The surface this binder covers is a patchwork of loops and helices, with charged side chains lying among small hydrophobic spots. It belongs to an acyl-CoA:diacylglycerol acyltransferase from Pseudonocardiaceae.

Target sequence: MSGRMSRRQVIGLAVGGTATTVGLGIFGAWALRQDKTPLSDVRTPIPGPTDPPTTKPPAPLFESRKVFSKARGREVSLLVYRPDGLADDGGTLPTCLALHGRGANANQFTDLGVGDNLSAAAAYAVVAVDGGDATYWVRTDPGDDPQAMLTDELPAWLAELGVSTKPFAVLGVSMGGYGALNYVRAHTGQVRAAAVLSPALFPTWAQAKARDVFPGRALWEQTEPLLHVAELGKTALGVWCGTADPLLPSANQLIDTAKPAVARTGDGGHDADYWRRALPEAMSFIGSHI

The starting minibinder, 79 residues long: MPAPFELTDEDYERISAKLAELRELYDRLHARRRERIARDGFAASGPTPEDVAEVNRNLAGIFPPGSFTAAQVLALVFI

In silico complex, binder last:
Amino acid sequence: MSGRMSRRQVIGLAVGGTATTVGLGIFGAWALRQDKTPLSDVRTPIPGPTDPPTTKPPAPLFESRKVFSKARGREVSLLVYRPDGLADDGGTLPTCLALHGRGANANQFTDLGVGDNLSAAAAYAVVAVDGGDATYWVRTDPGDDPQAMLTDELPAWLAELGVSTKPFAVLGVSMGGYGALNYVRAHTGQVRAAAVLSPALFPTWAQAKARDVFPGRALWEQTEPLLHVAELGKTALGVWCGTADPLLPSANQLIDTAKPAVARTGDGGHDADYWRRALPEAMSFIGSHI
Amino acid sequence: MPAPFELTDEDYERISAKLAELRELYDRLHARRRERIARDGFAASGPTPEDVAEVNRNLAGIFPPGSFTAAQVLALVFI
């Protein structure tokens, strides 16, 4: 019986194969063929020809590393964004976890400008990790459990990065909003704030089934945040969604039932332009809950 | 209570064939989207006019022509 691979399985194989063959400089090679990209391409800015030499180079925009995840069955990338201009005194910054959208990876937050917003936000670090192409940050495949990675493995990785090992906050975009709210459900005593930008939420099984990634109704029933709003506990919630976003109806349902501390609906679609505009307020909201 | 609509074996076969076509369509659209994102960044992640046209063609037997806008293709396929 030649079973047809599900859309999730086909997409996961393609992404997984690419990710496993790019053990060298994954982030530097995302837009390039990996066989030609040097591993350590994270660069600090280089002063221009007319600039005087400085005694200290500027801090890198982010730090990256690769770690093996048993829960994921593969190597994943971590990106750490630290506020510019803070003394590196060995103190442990509070940690905000950042969860990316479908078809994206941890680099989405570089593209959205997380680093630029940290100089204006309160003193915390942002950590982004690869969640897979289409997992919705839940166990859509038996050998691939993003929530278990975040719960059981991430703390040790954060310790090695020198940031707080218990994220006080989570930021999620689209698919990452689904993941963020599930992370809150599992960590309500730990997570003080959650910010979700255009969260992907599926009020009905028909909508979730159409994603073609959930193995059955049972996983959707267990993980759909709209079905579990009472389990968000005391976590302060912020919700942003553009008025031209096709997810606005489900975002409004979240707003109506969860009664978030911040709810913003304004001009924009389901795209990076809207998310870049929303990000300063979302990160300020997170910073106010340290 | 009205009698349930009864599906014939032909109806089940048409539904199954359509599901297979939709999975192939989804795989193509997602592959093209990944390529656009890799080449041009996340600003290029939305449906193209070709994506929208292809969805409308593949669903024309189920929905009236022109039923799916770019926003609906985004919601249906990419999210």
């Amino acid at each position: 019986m030649s079973g047809r691979m599900s859309r999730r399985q086909v997409i996961g194989l393609a992404v997984g194969g690419t990710a496993t063959t790019v053990g060298l400089g994954i982030f530097g090679a995302w837009a390039l063929r990996q066989d030609k990209t040097p591993l350590s391409d994270v660069r600090t800015p280089i002063p221009g020809p007319t600039d005087p030499p400085t005694t200290k180079p500027p801090a890198p925009l982010f730090e990256s590393r690769k770690v093996f995840s048993k829960a994921r069955g593969r190597e994943v990338s971590l990106l750490v964004y630290r506020p510019d201009g803070l003394a590196d005194d060995g103190g442990t910054l509070p940690t905000c976890l950042a969860l990316h959208g479908r078809g994206a990876n941890a680099n989405q937050f570089t593209d959205l400008g997380v680093g630029d917003n940290l100089s204006a936000a309160a003193a915390y670090a942002v950590v982004a990790v690869d969640g897979g192409d289409a997992t919705y940050w839940v166990r859509t495949d038996p050998g691939d459990d993003p929530q278990a990675m975040l719960t059981d493995e991430l703390p040790a990785w954060l310790a090695e990065l020198g940031v707080s090992t218990k994220p006080f906050a989570v930021l999620g975009v689209s698919m990452g909003g689904y993941g963020a709210l599930n992370y809150v459900r599992a960590h309500t005593g730990q997570v003080r704030a959650a910010a979700v930008l255009s969260p992907a939420l599926f009020p009905t099984w028909a909508q979730a089934k159409a994603r073609d990634v959930f193995p059955g109704r049972a996983l959707w029933e267990q993980t759909e945040p709209l079905l579990h709003v009472a389990e968000l506990g005391k976590t302060a919630l912020g919700v942003w969604c553009g008025t031209a976003d096709p997810l606005l109806p489900s975002a409004n349902q979240l707003i109506d039932t969860a009664k978030p501390a911040v709810a913003r609906t304004g001009d924009g679609g389901h795209d990076a332009d809207y998310w870049r505009r929303a990000l300063p307020e979302a990160m300020s909201f997170i910073g106010s809950h340290i | 209570m009205p009698a349930p609509f009864e599906l014939t074996d032909e109806d089940y076969e048409r539904i199954s064939a359509k599901l297979a076509e939709l999975r192939e369509l989804y795989d193509r659209l997602h592959a093209r989207r990944r390529e656009r994102i890799a080449r041009d960044g996340f600003a290029a992640s939305g449906p193209t006019p070709e994506d929208v046209a292809e969805v409308n063609r593949n669903l024309a037997g189920i929905f009236p022509p022109g039923s799916f806008t770019a926003a609906q293709v985004l919601a249906l396929v990419f999210i």

Every structure and outcome here is a computed prediction, with no laboratory measurement behind it. All replacements are in the binder, and each candidate is built on, and compared with, the best design so far.

Are A38S and L76K a good idea for binding? Ala38, in helix 1, has no steady target contact, while Leu76, in helix 3, makes a backbone hydrogen bond to the target's Arg211. A bad idea: predicted binding drops sharply. The binder can no longer be placed reliably. Lysine's positive charge near an arginine is a plausible cause, though A38S may contribute.

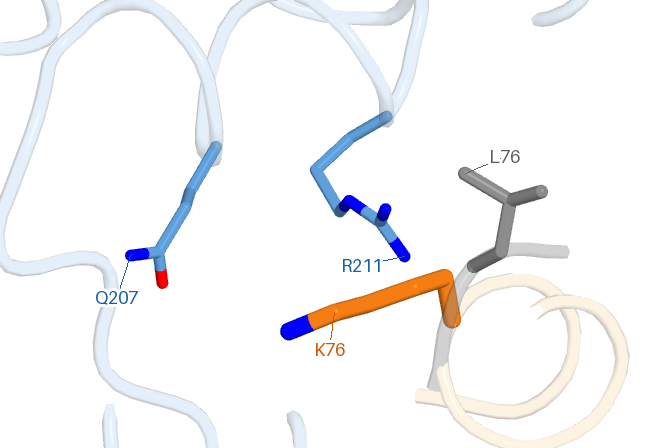
L76K near target Gln207 and Arg211, with the old side chain gray, the new one orange and target residues blue. These views use one predicted model apiece and draw its polar contacts as dashes; only those that persist from model to model count as bonds in the text.

Does Y26L make the binder stickier? Tyr26, in helix 1, rests against the target's Arg7. No, it is predicted to be far less sticky. No dependable binding arrangement emerges, which suggests that leucine cannot stand in for the broad aromatic ring.

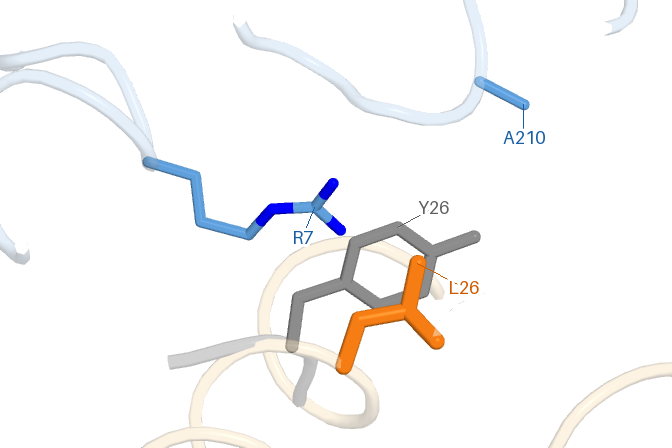
Y26L beside target Arg7 and Ala210.

Does Y26F outperform the starting design? It removes only the hydroxyl from that same tyrosine by the target's Arg7. Yes, predicted binding improves greatly, and Y26F is carried forward. Phe26 has no steady target contact, but the binder shifts and its Ile79 gains backbone hydrogen bonds to the target's Arg102 and Arg211. Given the leucine result, the ring may support the binder's own shape, while losing the hydroxyl may allow a better seating.

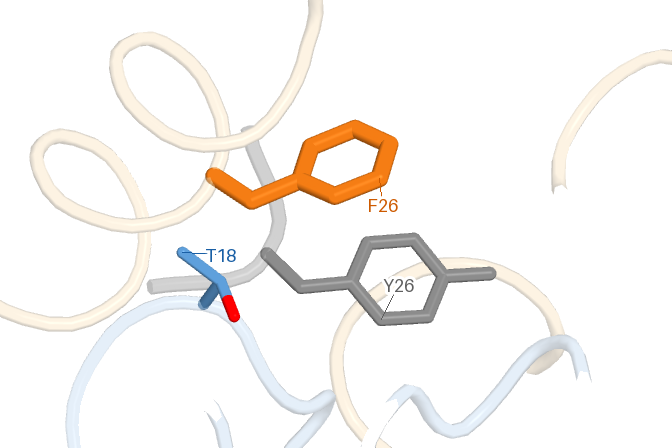
Y26F with target Thr18.

Is L76M an improvement or a regression? Leu76 now only grazes the target's Arg211. A large regression in predicted binding. The complex has no convincing arrangement. Methionine is uncharged, so repulsion cannot explain this loss; leucine's compact, branched shape may matter more than its light contact implies.

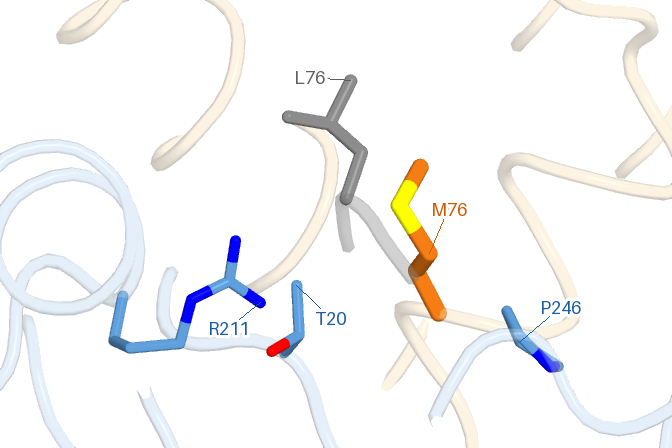
L76M among target Thr20, Arg211 and Pro246.

How do K18H and N58S change affinity? Neither Lys18 in helix 1 nor Asn58 in helix 2 consistently touches the target. They raise predicted affinity, and both are kept. The new residues also stay off the target, but the binder moves: its Phe42 gains the target's Asn107, its Leu76 settles against target Ala210 and Arg211, and its Leu74 leaves target Pro246 and His270. The benefit looks indirect and cannot be assigned to either replacement alone.

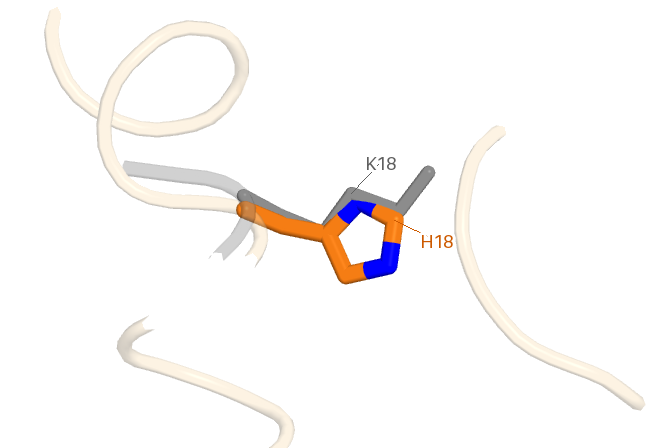
K18H, with no target residue close enough to draw.

S16D with F42D: good idea or bad? Ser16, in helix 1, touches the target's Lys209 and hydrogen-bonds to its Ala210 backbone. Phe42, in a loop, lies across target Ala104, Asn107, Gln108 and Asp111. Bad, with a steep fall in computed binding. Asp16 forms a salt bridge to Lys209, and Asp42 hydrogen-bonds to Gln108 but loses Ala104 and Asn107 as the binder shifts. The new polar bonds may not repay the lost ring and an acid placed beside Asp111, although either replacement could be responsible.

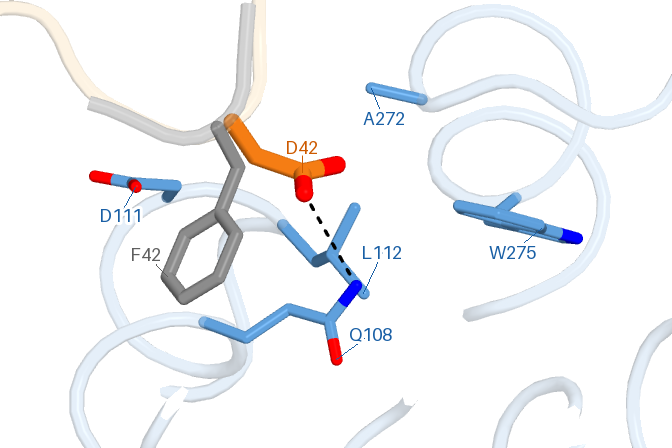
F42D with nearby target residues, including Gln108, Asp111 and Trp275.

Do E13L and F78S make a stickier binder? Glu13, in helix 1, leans on the target's Ala206, and Phe78, in helix 3, brushes its Arg102. No, the prediction is less sticky. Both new residues keep those contacts, but the binder shifts, its Phe42 losing target Asn107 and its Leu76 losing packing against target Ala210 and Arg211. The local contacts do not explain the decline.

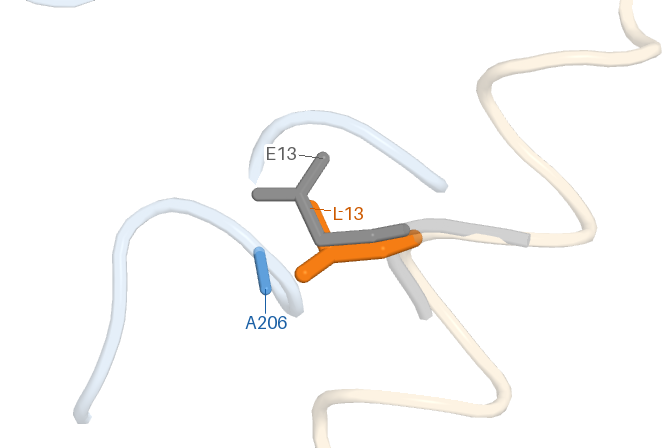
E13L next to target Ala206.

Is it fair to say D51E beats the best design so far? Asp51 sits in helix 2, without a lasting target contact. No, predicted binding is on par, so aspartate stays. Glutamate makes no steady contact either, and keeping the charge probably makes the extra length harmless.

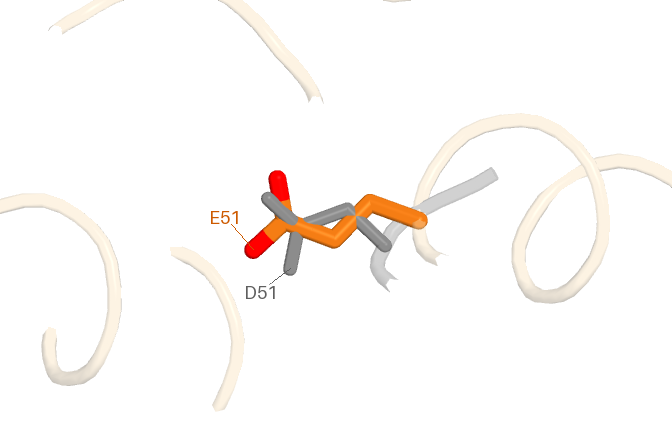
D51E, with no target residue within drawing range.

Is L19Q a step forward or back? Leu19, in helix 1, lies against the target's Asp212. Neither: modelled binding is level, and leucine remains. Gln19 keeps that contact and adds a hydrogen bond to the target's Lys209 backbone, while binder Ser16 loses its bond to target Ala210. Gains and losses may cancel, especially as a polar group must give up water to bond across an interface.

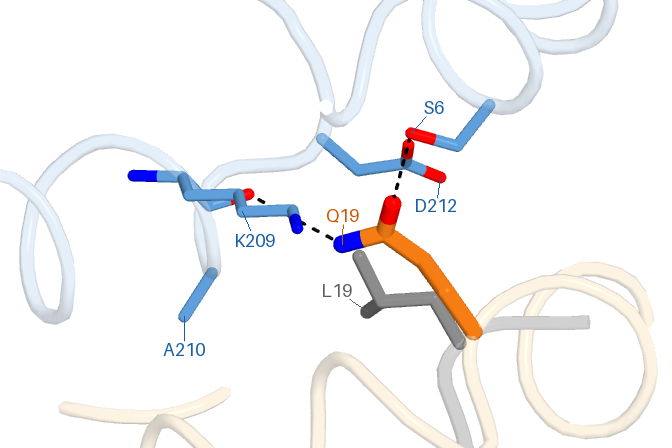
L19Q with target Ser6, Lys209, Ala210 and Asp212.

What does F42R do to affinity? It replaces the ring spanning the target's Ala104, Asn107, Gln108 and Asp111. It is expected to lower it greatly. Arg42 retains only Asp111, with no salt bridge despite the opposite charges, and the shifted binder loses the bond from its Arg33 to the target's Arg102 backbone. Together with the aspartate candidate, this suggests that the patch prefers a broad, uncharged face.

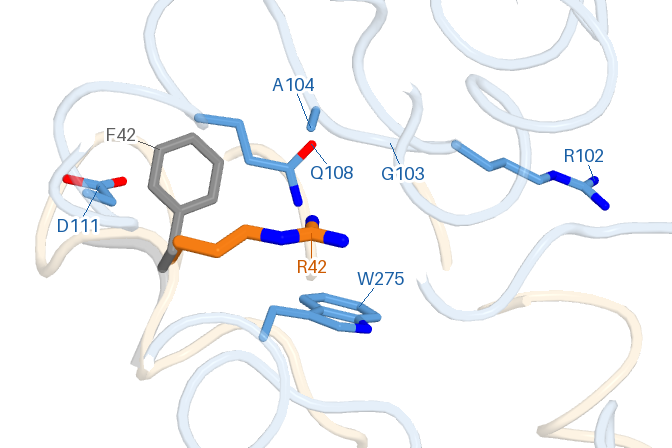
F42R among target residues including Ala104, Gln108 and Asp111.

Is R39K a good move for binding? Arg39, in helix 1, has no regular partner on the target. Neither good nor bad: predicted binding holds steady, and arginine stays. The binder shifts, but Lys39 also finds no partner, so either positive side chain seems to serve.

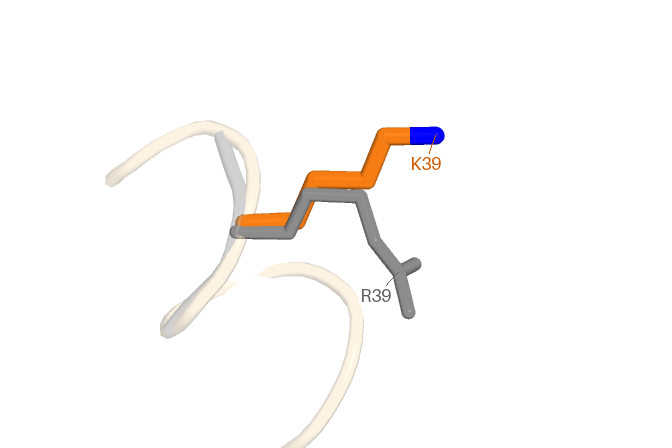
R39K, with no target residue near enough to show.

Do F5T and Y12N help the binder stick? Phe5, in a loop, touches the target's Pro246, while Tyr12, in helix 1, covers its Ala206, Gln207 and Ala210. No, computed binding is far weaker. No reliable placement remains. Trading two aromatic rings for small polar groups probably strips away useful packing, though their separate roles are unresolved.

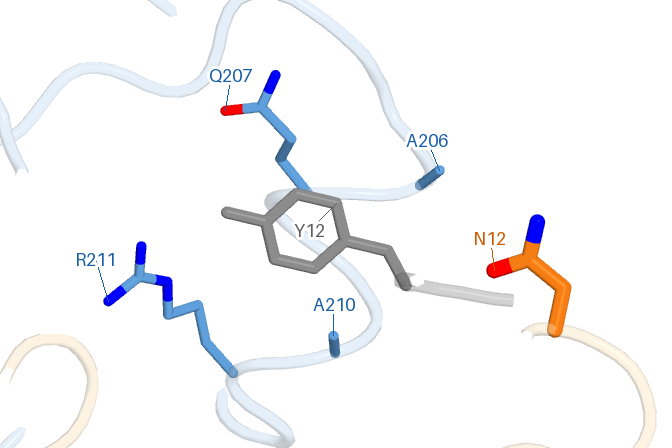
Y12N facing target Ala206, Gln207, Ala210 and Arg211.

Does E13D outperform the best design so far? Glu13 sits against the target's Ala206. No, the two are predicted to bind alike, and glutamate stays. The shorter Asp13 hardly reaches Ala206, suggesting that this contact contributes little.

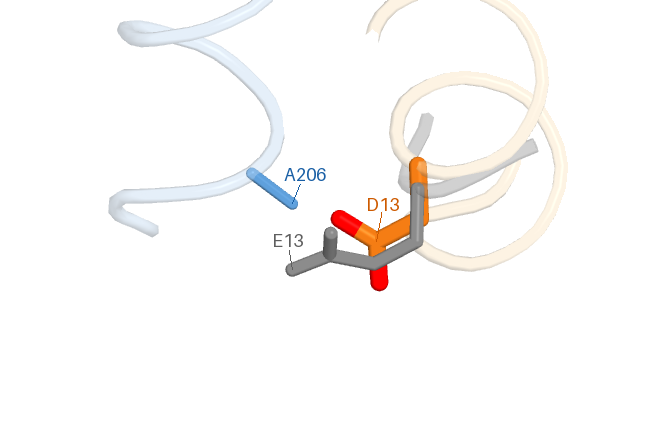
E13D beside target Ala206.

Is I15L an improvement or a regression? Ile15, in helix 1, just skims the target's Ala210. Neither, by prediction, so it is not adopted. Leu15 has no steady target contact, and so marginal a position probably tolerates either shape.

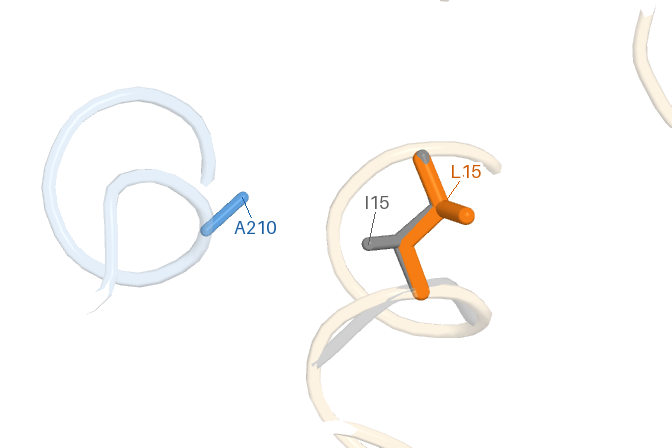
I15L near target Ala210.

How do R23Y and L76Y affect affinity? Arg23, in helix 1, forms a salt bridge with the target's Asp212. Leu76 nestles against target Ala210 and Arg211, with a backbone hydrogen bond to the latter. Predicted affinity falls a long way. The binder has no trustworthy position on the target. Losing the charge pair could explain that, as could forcing a bulky ring into leucine's place.

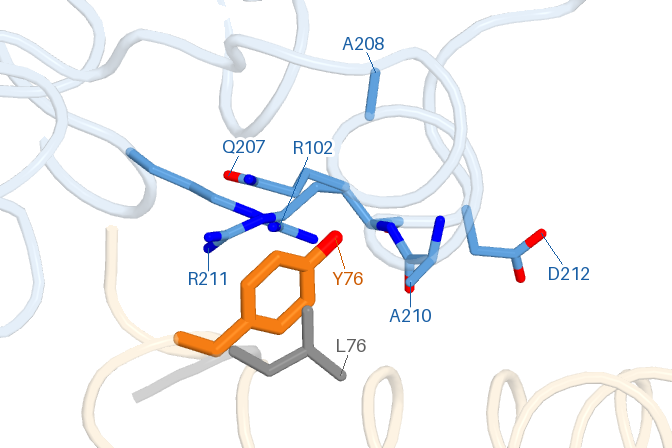
L76Y surrounded by target residues including Ala210, Arg211 and Asp212.

What about Y12F, good idea or bad? Tyr12 lies over the target's Ala206, Gln207 and Ala210. Neither, really: modelled binding hardly moves, and tyrosine is retained. Phe12 covers the same residues, so the ring appears to do the packing without needing the hydroxyl.

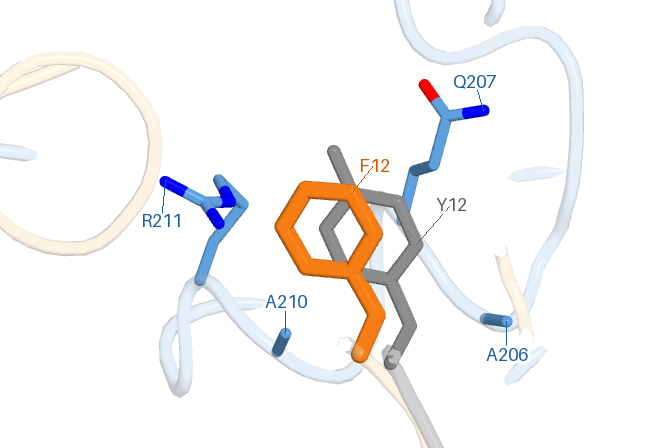
Y12F against target Ala206, Gln207, Ala210 and Arg211.

Do H30L and I79L make the binder stickier? His30, in helix 1, hydrogen-bonds to the target's Arg102. Ile79, at the binder's tail, touches target Pro246, Leu247 and His270 and makes a backbone hydrogen bond to target Tyr136. No, it is predicted to be about equally sticky, and neither is kept. In the shifted complex Leu30 only brushes Arg102, while Leu79 preserves isoleucine's contacts and adds the target's Trp30. The lost hydrogen bond may be dispensable, or new packing may offset it.

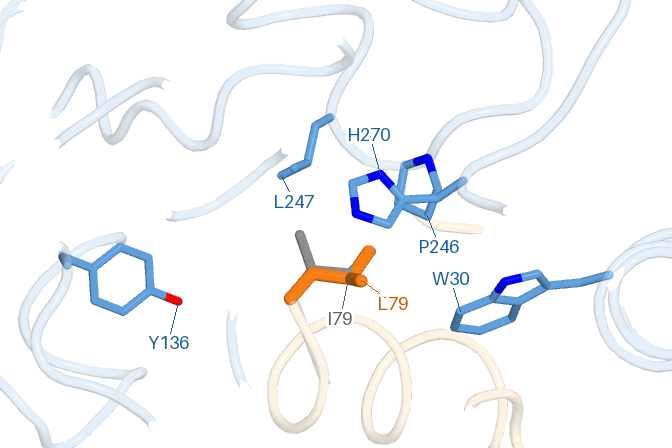
I79L with target Trp30, Tyr136, Pro246, Leu247 and His270.

The best design overall carries K18H, Y26F and N58S. It has a confidently modelled interface and is predicted to bind far better than the start.

Its sequence: MPAPFELTDEDYERISAHLAELRELFDRLHARRRERIARDGFAASGPTPEDVAEVNRSLAGIFPPGSFTAAQVLALVFI

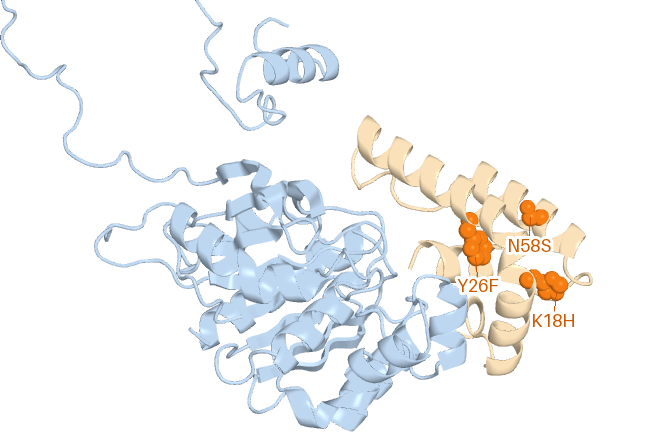
The final complex, with the target pale blue, the binder pale orange and the side chains changed by K18H, Y26F and N58S as orange spheres.

So what does this target want? The predictions favor an aromatic face at binder position 42 for the target's Ala104 to Asp111 patch, and leucine at 76 beside target Ala210 and Arg211. They also favor phenylalanine at 26 and the His18 and Ser58 pair, although none of these steadily touches the target.

With less certainty, because the evidence comes largely from paired replacements, they favor rings at binder positions 5 and 12 over target Pro246 and the Ala206 helix, arginine at 23 opposite target Asp212, and a branched hydrophobic residue at 79 by target Leu247. Conservative swaps at binder positions 13, 15, 39 and 51 make little predicted difference. What the predictions discourage is a charge at 42, leucine at 26, a longer or bulkier side chain at 76, and giving up aromatic packing for small polar groups.